The target is signal peptidase I from unclassified Euryarchaeota.

Target sequence: MFPLARFRVVDDSMEPTLKPGDYVVVNRWAYRFRDPREGEVVLLRSPEGPRFLLKRVVNVVDREKVFVLGDNLERSRDSRHFGPVHRSAILGRVLLTAKP

Starting nanobody, numbered sequentially: EVQLVESGGGLVQAGGSLRLSCAASGFFLRLLPLGWYRQAPGKQRVVVASIFLIDRTNYPDSVKGRFTISRDNAKNTVYLQMNSLKPEDTAVYYCAKIFITNRRPSHWGQGTQVTVSS

Backbone model:
């Protein structure tokens, strides 16, 4: 119903920006009316299995695909490994974080 | 908005050294590849150094061993250390943000003049 959802950060791929145990508020409607932009942190469906990922958009390839990275480059599995992701896999934009 | 501002150019004698700086804003320098290019009078702009993810660097043979690209993420700045300069290194030097997917420049700085006298 509401476009906002809360998710708990479980891995370290977005450190130092997001740490395990942090919460994020995601706007699930952010991309209904505009494309993802470089610098935005997004919630996306992993192309490699049934899980969700938090990553940063670093290149927009075209209006259909984005190249995403974790902020923790050494501990992140991201578009360097699975290529650009289709925008349909992007579930929303991270608006803010909350520490426990 | 992406901005790249070069500085540190000038006049130097052959065999000398210069250090160029590229101050970046509007993007996350530590996550994005960046390169130094140069354009000599009447020539096309060519790459002279690039720095990619996890500090992987590349240089053409013409400058390898003499030029070093480095990054200071705390200052959001990329450097080009140029040693053993030659008159043929005379050019306008540009800093550029590079697309990861195709390694083409997406944004350019204004350029800084480097002149190497014999």
């Amino acid at each position: 119903m509401f476009p906002l959802a809360r998710f708990r950060v479980v891995d370290d791929s977005m450190e130092p920006t997001l740490k395990p145990g942090d919460y994020v508020v995601v706007n699930r409607w952010a991309y209904r009316f505009r494309d993802p932009r470089e610098g935005e942190v997004v919630l996306l469906r992993s192309p490699e299995g049934p899980r969700f990922l938090l990553k940063r958009v670093v290149n927009v390839v075209d209006r259909e695909k984005v190249f995403v990275l974790g902020d923790n480059l050494e501990r992140s599995r991201d578009s360097r490994h699975f290529g650009p992701v289709h925008r349909s896999a992007i579930l929303g934009r991270v608006l803010l974080t909350a520490k426990p | 908005e992406v901005q790249l501002v070069e500085s540190g150019g000038g006049l130097v004698q052959a065999g000398g050294s210069l250090r160029l700086s590229c101050a970046a804003s509007g993007f996350f320098l530590r996550l994005l590849p960046l390169g130094w290019y140069r354009q000599a009078p009447g020539k096309q702009r060519v790459v002279v150094a690039s720095i990619f993810l996890i500090d992987r660097t590349n240089y053409p043979d013409s400058v390898k061993g003499r030029f070093t690209i480095s990054r200071d993420n705390a200052k959001n700045t990329v450097y080009l250390q140029m040693n053993s300069l030659k008159p043929e290194d005379t050019a306008v030097y540009y800093c550029a943000k590079i697309f990861i997917t195709n390694r083409r420049p997406s944004h350019w700085g204004q350029g800084t003049q480097v002149t190497v006298s014999s």

All structures, and all verdicts on whether binding rises, falls or holds, are computed rather than measured.

## Variant 1

Does Thr101Tyr, in CDR3, reduce the binder's predicted affinity?

Result: Yes, predicted affinity decreases. Neither version docks reliably, so contacts cannot explain why. The starting design remains the incumbent, the best so far, on which each new variant is built.

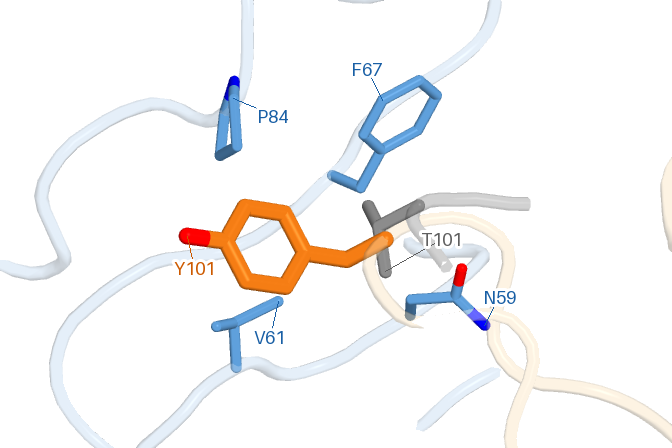
Thr101Tyr, with the old side chain gray, the new one orange, and target Asn59, Val61, Phe67 and Pro84 blue. Each close-up shows one of several predicted models, with close polar atoms joined by dashes; only those that persist from model to model count as bonds in the text.

## Variant 2

Is the interaction likely to be reinforced by Ile100Trp, in CDR3?

Result: No, it is predicted to be undermined. With the bulkier tryptophan, the binder's placement stays too uncertain to suggest a cause.

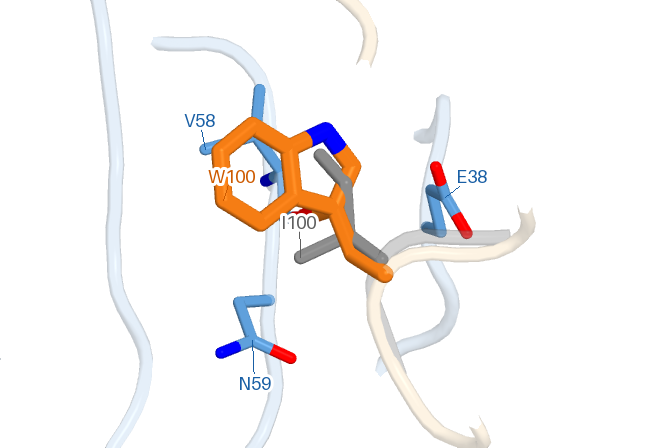
Ile100Trp near target Glu38, Val58 and Asn59, with the old binder overlaid on the new pose.

## Variant 3

In which direction does Arg30Ser, in CDR1, push predicted binding?

Result: Downward. Serine removes a long, positively charged side chain, but without a dependable complex no lost partner can be identified.

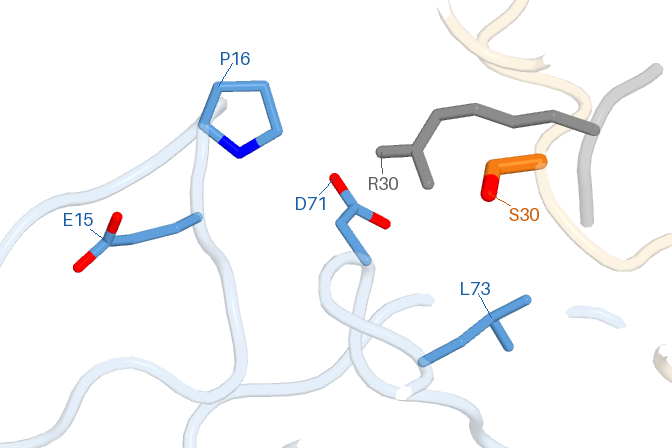
Arg30Ser with target Glu15, Pro16, Asp71 and Leu73.

## Variant 4

True or false: Phe28Tyr, in CDR1, would boost computed affinity.

Result: False; computed affinity goes down. Docking is again unresolved, leaving the cost of the added hydroxyl unexplained. The starting design stays.

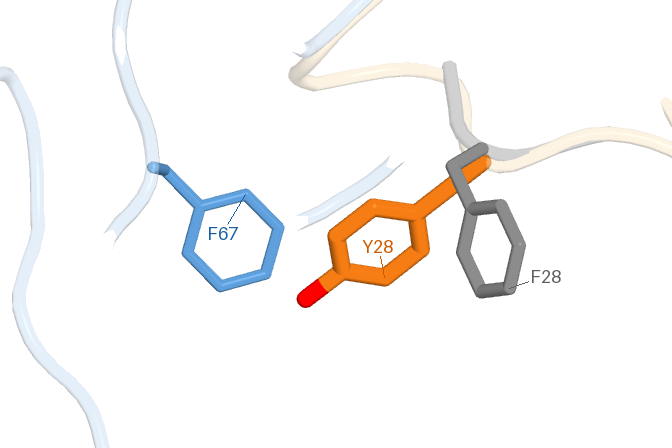
Phe28Tyr near target Phe67, with the old binder overlaid on the new pose.

## Variant 5

How does Ile54Leu, in CDR2, alter the modelled interaction?

Result: It is enhanced. The binder now settles into a defined position, with its Leu54 against target loop residues Leu73 and Glu74. Leucine matches isoleucine in size but branches farther from the backbone, so shape may be what matters. This variant becomes the incumbent.

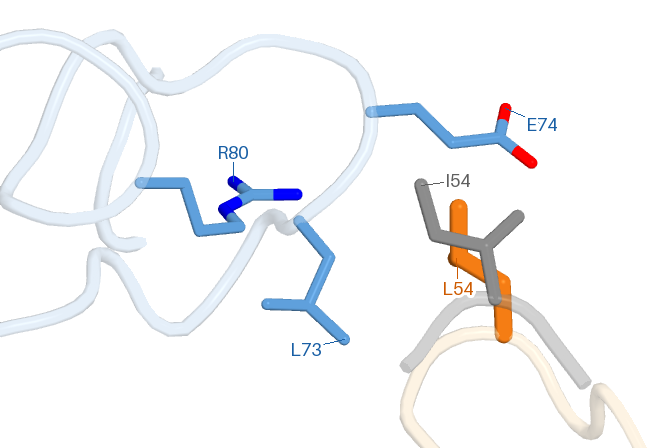
Ile54Leu with target Leu73, Glu74 and Arg80.

## Variant 6

Could Phe28Gln cost the binder some of its predicted grip?

Result: Yes, the predicted grip loosens. Binder Phe28 lies against Arg56 on a target strand, whereas the glutamine variant has no reliable placement. An aromatic face may suit that arginine better than a flexible amide does. Phe28 stays.

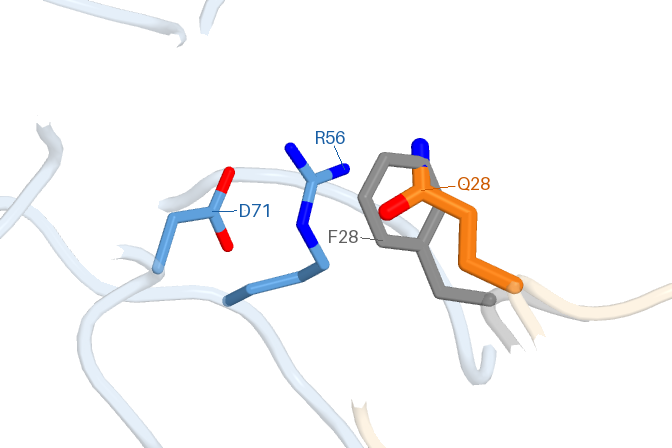
Phe28Gln with target Arg56 and Asp71.

## Variant 7

Does Leu31Arg, in CDR1, reduce the expected affinity?

Result: Yes, expected affinity falls sharply. Binder Leu31 nestles among target Arg56, Val58, Leu69, Asp71 and Leu73, and with arginine the docking becomes uncertain. A long, charged side chain probably fits poorly on this largely nonpolar patch. Leu31 is retained.

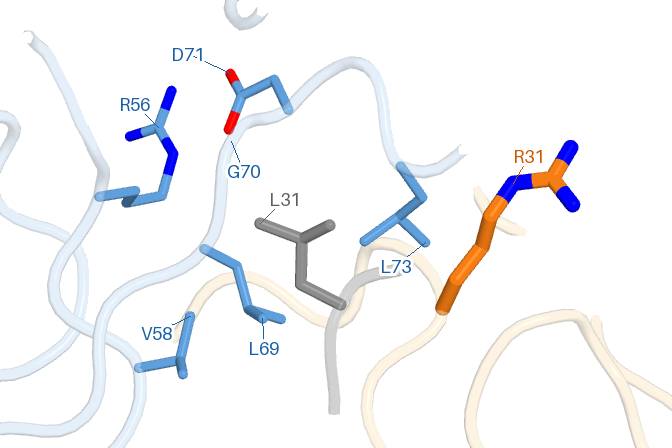
Leu31Arg overlaid on the earlier pose, among target Arg56, Val58, Leu69, Asp71 and Leu73.

## Variant 8

Is Leu32Ile, in CDR1, likely to reinforce the interaction?

Result: Yes, reinforcement is predicted. Leucine only grazes target Val58, while isoleucine rests against it. Binder Arg30 also gains a salt bridge to target Glu74, so the benefit may be partly indirect. Ile32 is carried forward.

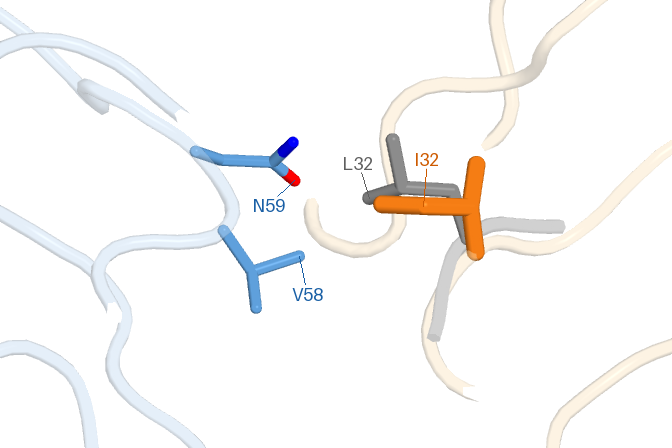
Leu32Ile with target Val58 and Asn59.

## Variant 9

Which way does Arg30Lys push computed binding?

Result: Nowhere; it stays about level. Arginine's salt bridge to target Glu74 gives way to a lysine that hydrogen-bonds to the target's Asp71 backbone and leans on its Leu73. The exchange appears roughly even, and the incumbent keeps Arg30.

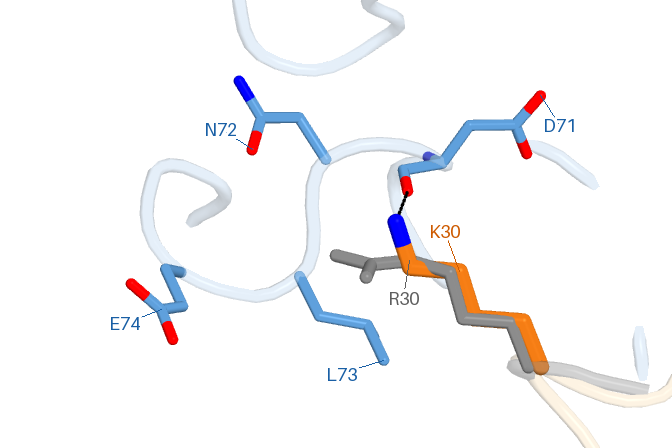
Arg30Lys with target Asp71, Asn72, Leu73 and Glu74.

## Variant 10

True or false: Ile32Gln would raise predicted affinity.

Result: True, predicted affinity goes up. Isoleucine's packing against target Val58 is replaced by a hydrogen bond from glutamine to that residue's backbone. This suggests the strand offers an accessible polar partner beside its nonpolar side chain. Gln32 joins the incumbent.

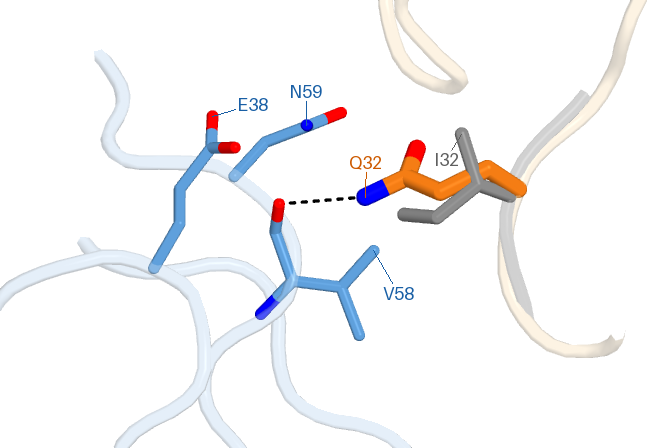
Ile32Gln with target Glu38, Val58 and Asn59.

## Variant 11

How does Arg30Tyr change the modelled interaction?

Result: It is greatly diminished. In this incumbent, Arg30 hydrogen-bonds to the target's Asp71 backbone and lies along its Leu73. With tyrosine, no trustworthy complex emerges. Since lysine is tolerated and serine is not, reach, flexibility and positive charge may all count. Arg30 stays.

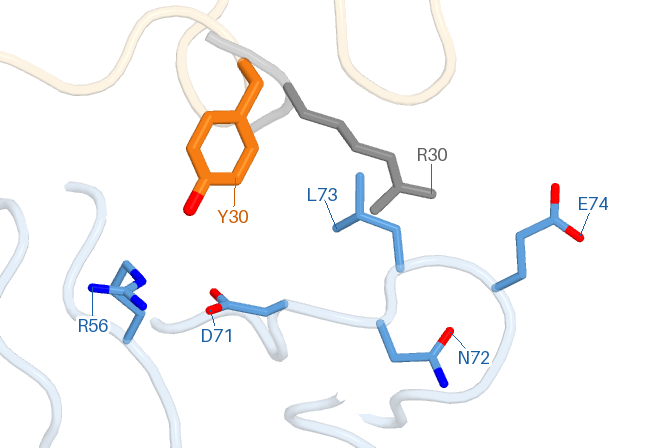
Arg30Tyr with target Arg56, Asp71, Leu73 and Glu74.

## Variant 12

Could Thr101Tyr, made on the current incumbent, cost some predicted grip?

Result: No, the predicted grip tightens. Threonine contacts target Phe67, while tyrosine also reaches target Asn59 and Val61 and hydrogen-bonds to the Val61 backbone. Binder Ile100 gains contact with target Leu69 too. The same substitution hurts in variant 1, so it may help only once the binder is well seated. Tyr101 is adopted.

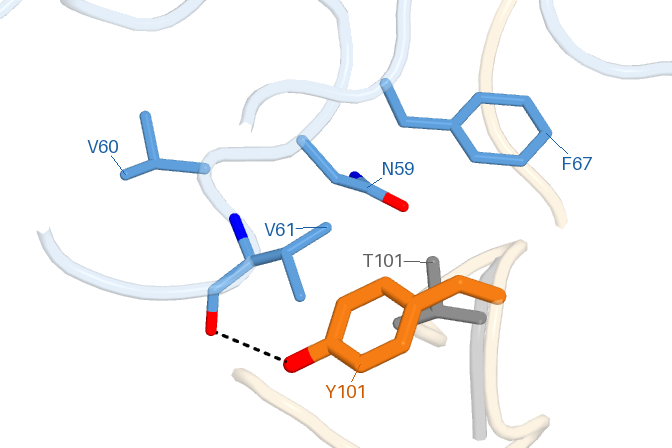
Thr101Tyr with target Asn59, Val60, Val61 and Phe67.

## Variant 13

Does Phe99Ser, in CDR3, lower computed affinity?

Result: Yes, computed affinity decreases. Phenylalanine rests on target Asn59, and serine hydrogen-bonds to it instead. Binder Gln32 loses its bond to Asn59, although binder Tyr101 gains a backbone hydrogen bond there and touches target Pro84. These gains apparently fail to cover the losses, and Phe99 remains.

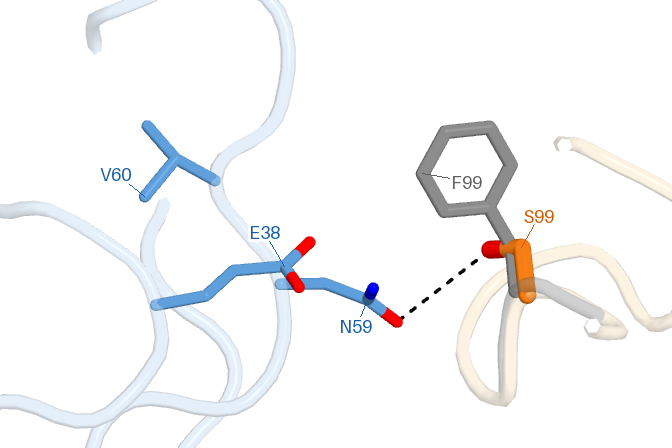
Phe99Ser with target Glu38, Asn59 and Val60.

## Variant 14

Is the interaction likely to be strengthened by Leu31Tyr?

Result: No, it is predicted to be severely undermined. Leucine covers target Val58, Leu69 and Leu73. Tyrosine instead meets target Arg56 and Asp71, hydrogen-bonding to the latter. Binder Phe28 loses target Arg56, and binder Leu53 loses target Leu73 and Arg80. The larger ring probably unseats its neighbors, and Leu31 stays.

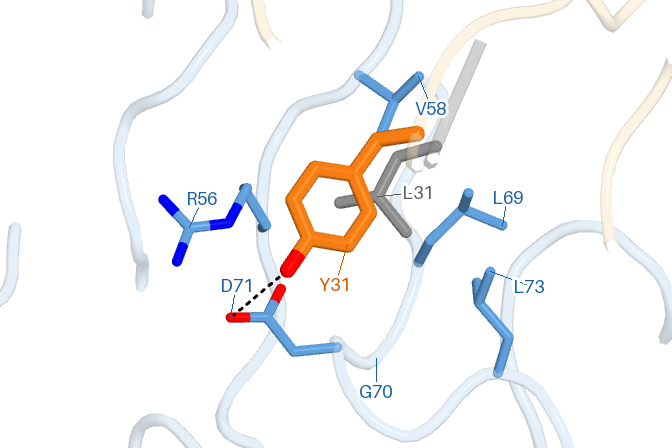
Leu31Tyr with target Arg56, Val58, Leu69, Asp71 and Leu73.

## Variant 15

In which direction does Leu31Tyr + Phe99Asn + Arg104Ser move predicted binding?

Result: Downward. Binder Tyr31 again turns to target Arg56 and Asp71, this time keeping Val58. In CDR3, Asn99 only brushes target Asn59, and position 104 has no lasting contact either way. Binder Phe28, Leu53 and Ile100 lose target Arg56, Arg80 and Leu69, respectively. The drop is milder than with Leu31Tyr alone, but neither added substitution can be singled out. The incumbent stands.

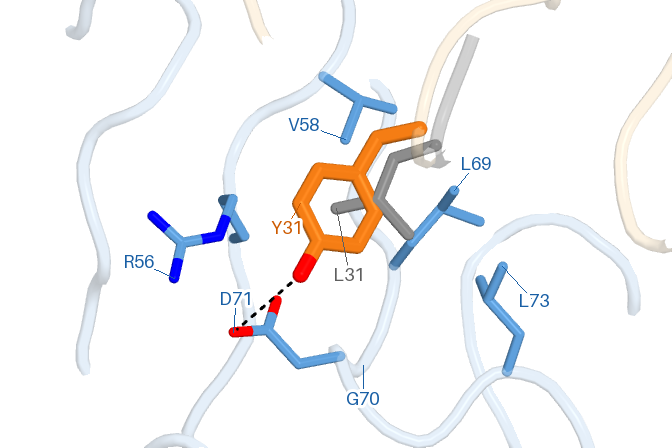
Leu31Tyr in the combined variant, with target Arg56, Val58, Leu69, Asp71 and Leu73.

## Variant 16

True or false: Tyr101Leu would boost expected affinity.

Result: False; expected affinity goes down. Leucine keeps target Val61 and Phe67 and adds Pro84, but gives up Asn59 and the hydrogen bond to the Val61 backbone. Binder Ile100 also leaves target Leu69. Tyrosine's length and hydroxyl seem useful here, and it is kept.

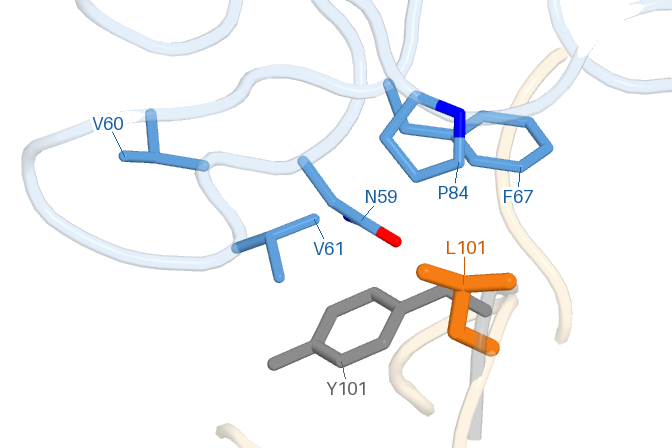
Tyr101Leu with target Asn59, Val61, Phe67 and Pro84.

## Variant 17

How does Phe28Thr + Gln32Ser + Phe99Leu alter the modelled interaction?

Result: It is enhanced. Binder Leu99 preserves the packing against target Asn59, while Thr28 keeps only a faint contact with target Arg56. Binder Ser32 gives up glutamine's hydrogen bonds to target Val58 and Asn59 and just skims Glu38. Binder Arg30 also comes off target Leu73. These sparser contacts do not explain the gain, and no single substitution can take the credit. All three are kept.

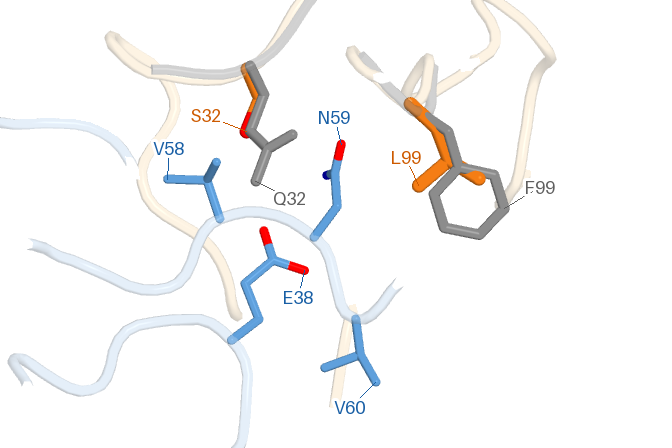
Gln32Ser + Phe99Leu with target Glu38, Val58, Asn59 and Val60.

## What the predictions favor

Variant 17 is the best overall, with far better predicted binding than the start. It carries Phe28Thr + Leu32Ser + Ile54Leu + Phe99Leu + Thr101Tyr.

Final sequence: EVQLVESGGGLVQAGGSLRLSCAASGFTLRLSPLGWYRQAPGKQRVVVASIFLLDRTNYPDSVKGRFTISRDNAKNTVYLQMNSLKPEDTAVYYCAKILIYNRRPSHWGQGTQVTVSS

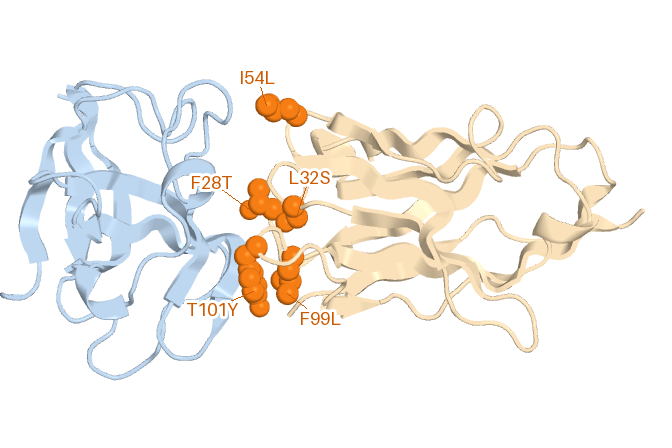
The final complex, with the target pale blue, the binder pale orange, and side chains that differ from the start as orange spheres.

The predictions favor aliphatic side chains over the target's Val58, Leu69 and Leu73. Binder Leu31 spans this patch, Leu53 shares Leu69 and Leu73, and Leu54 extends the cover to target Glu74. Binder position 30 suits arginine or lysine, either able to hydrogen-bond to the target's Asp71 backbone. Binder Lys97, never varied, forms a salt bridge with target Glu38.

Along the target's strands, the predictions favor a nonpolar leucine or phenylalanine at binder position 99, against target Asn59. Binder Ile100 adds a backbone hydrogen bond to that residue and contacts target Phe67 and Leu69. Once the binder is seated, its Tyr101 does well across target Asn59, Val61 and Phe67. Binder positions 28 and 32 can be small and polar, at least together and alongside Leu99.

Above all, the predictions argue against arginine or tyrosine at binder position 31 and tyrosine at 30. They also disfavor trading nonpolar packing at 31 or 99 for a hydrogen bond.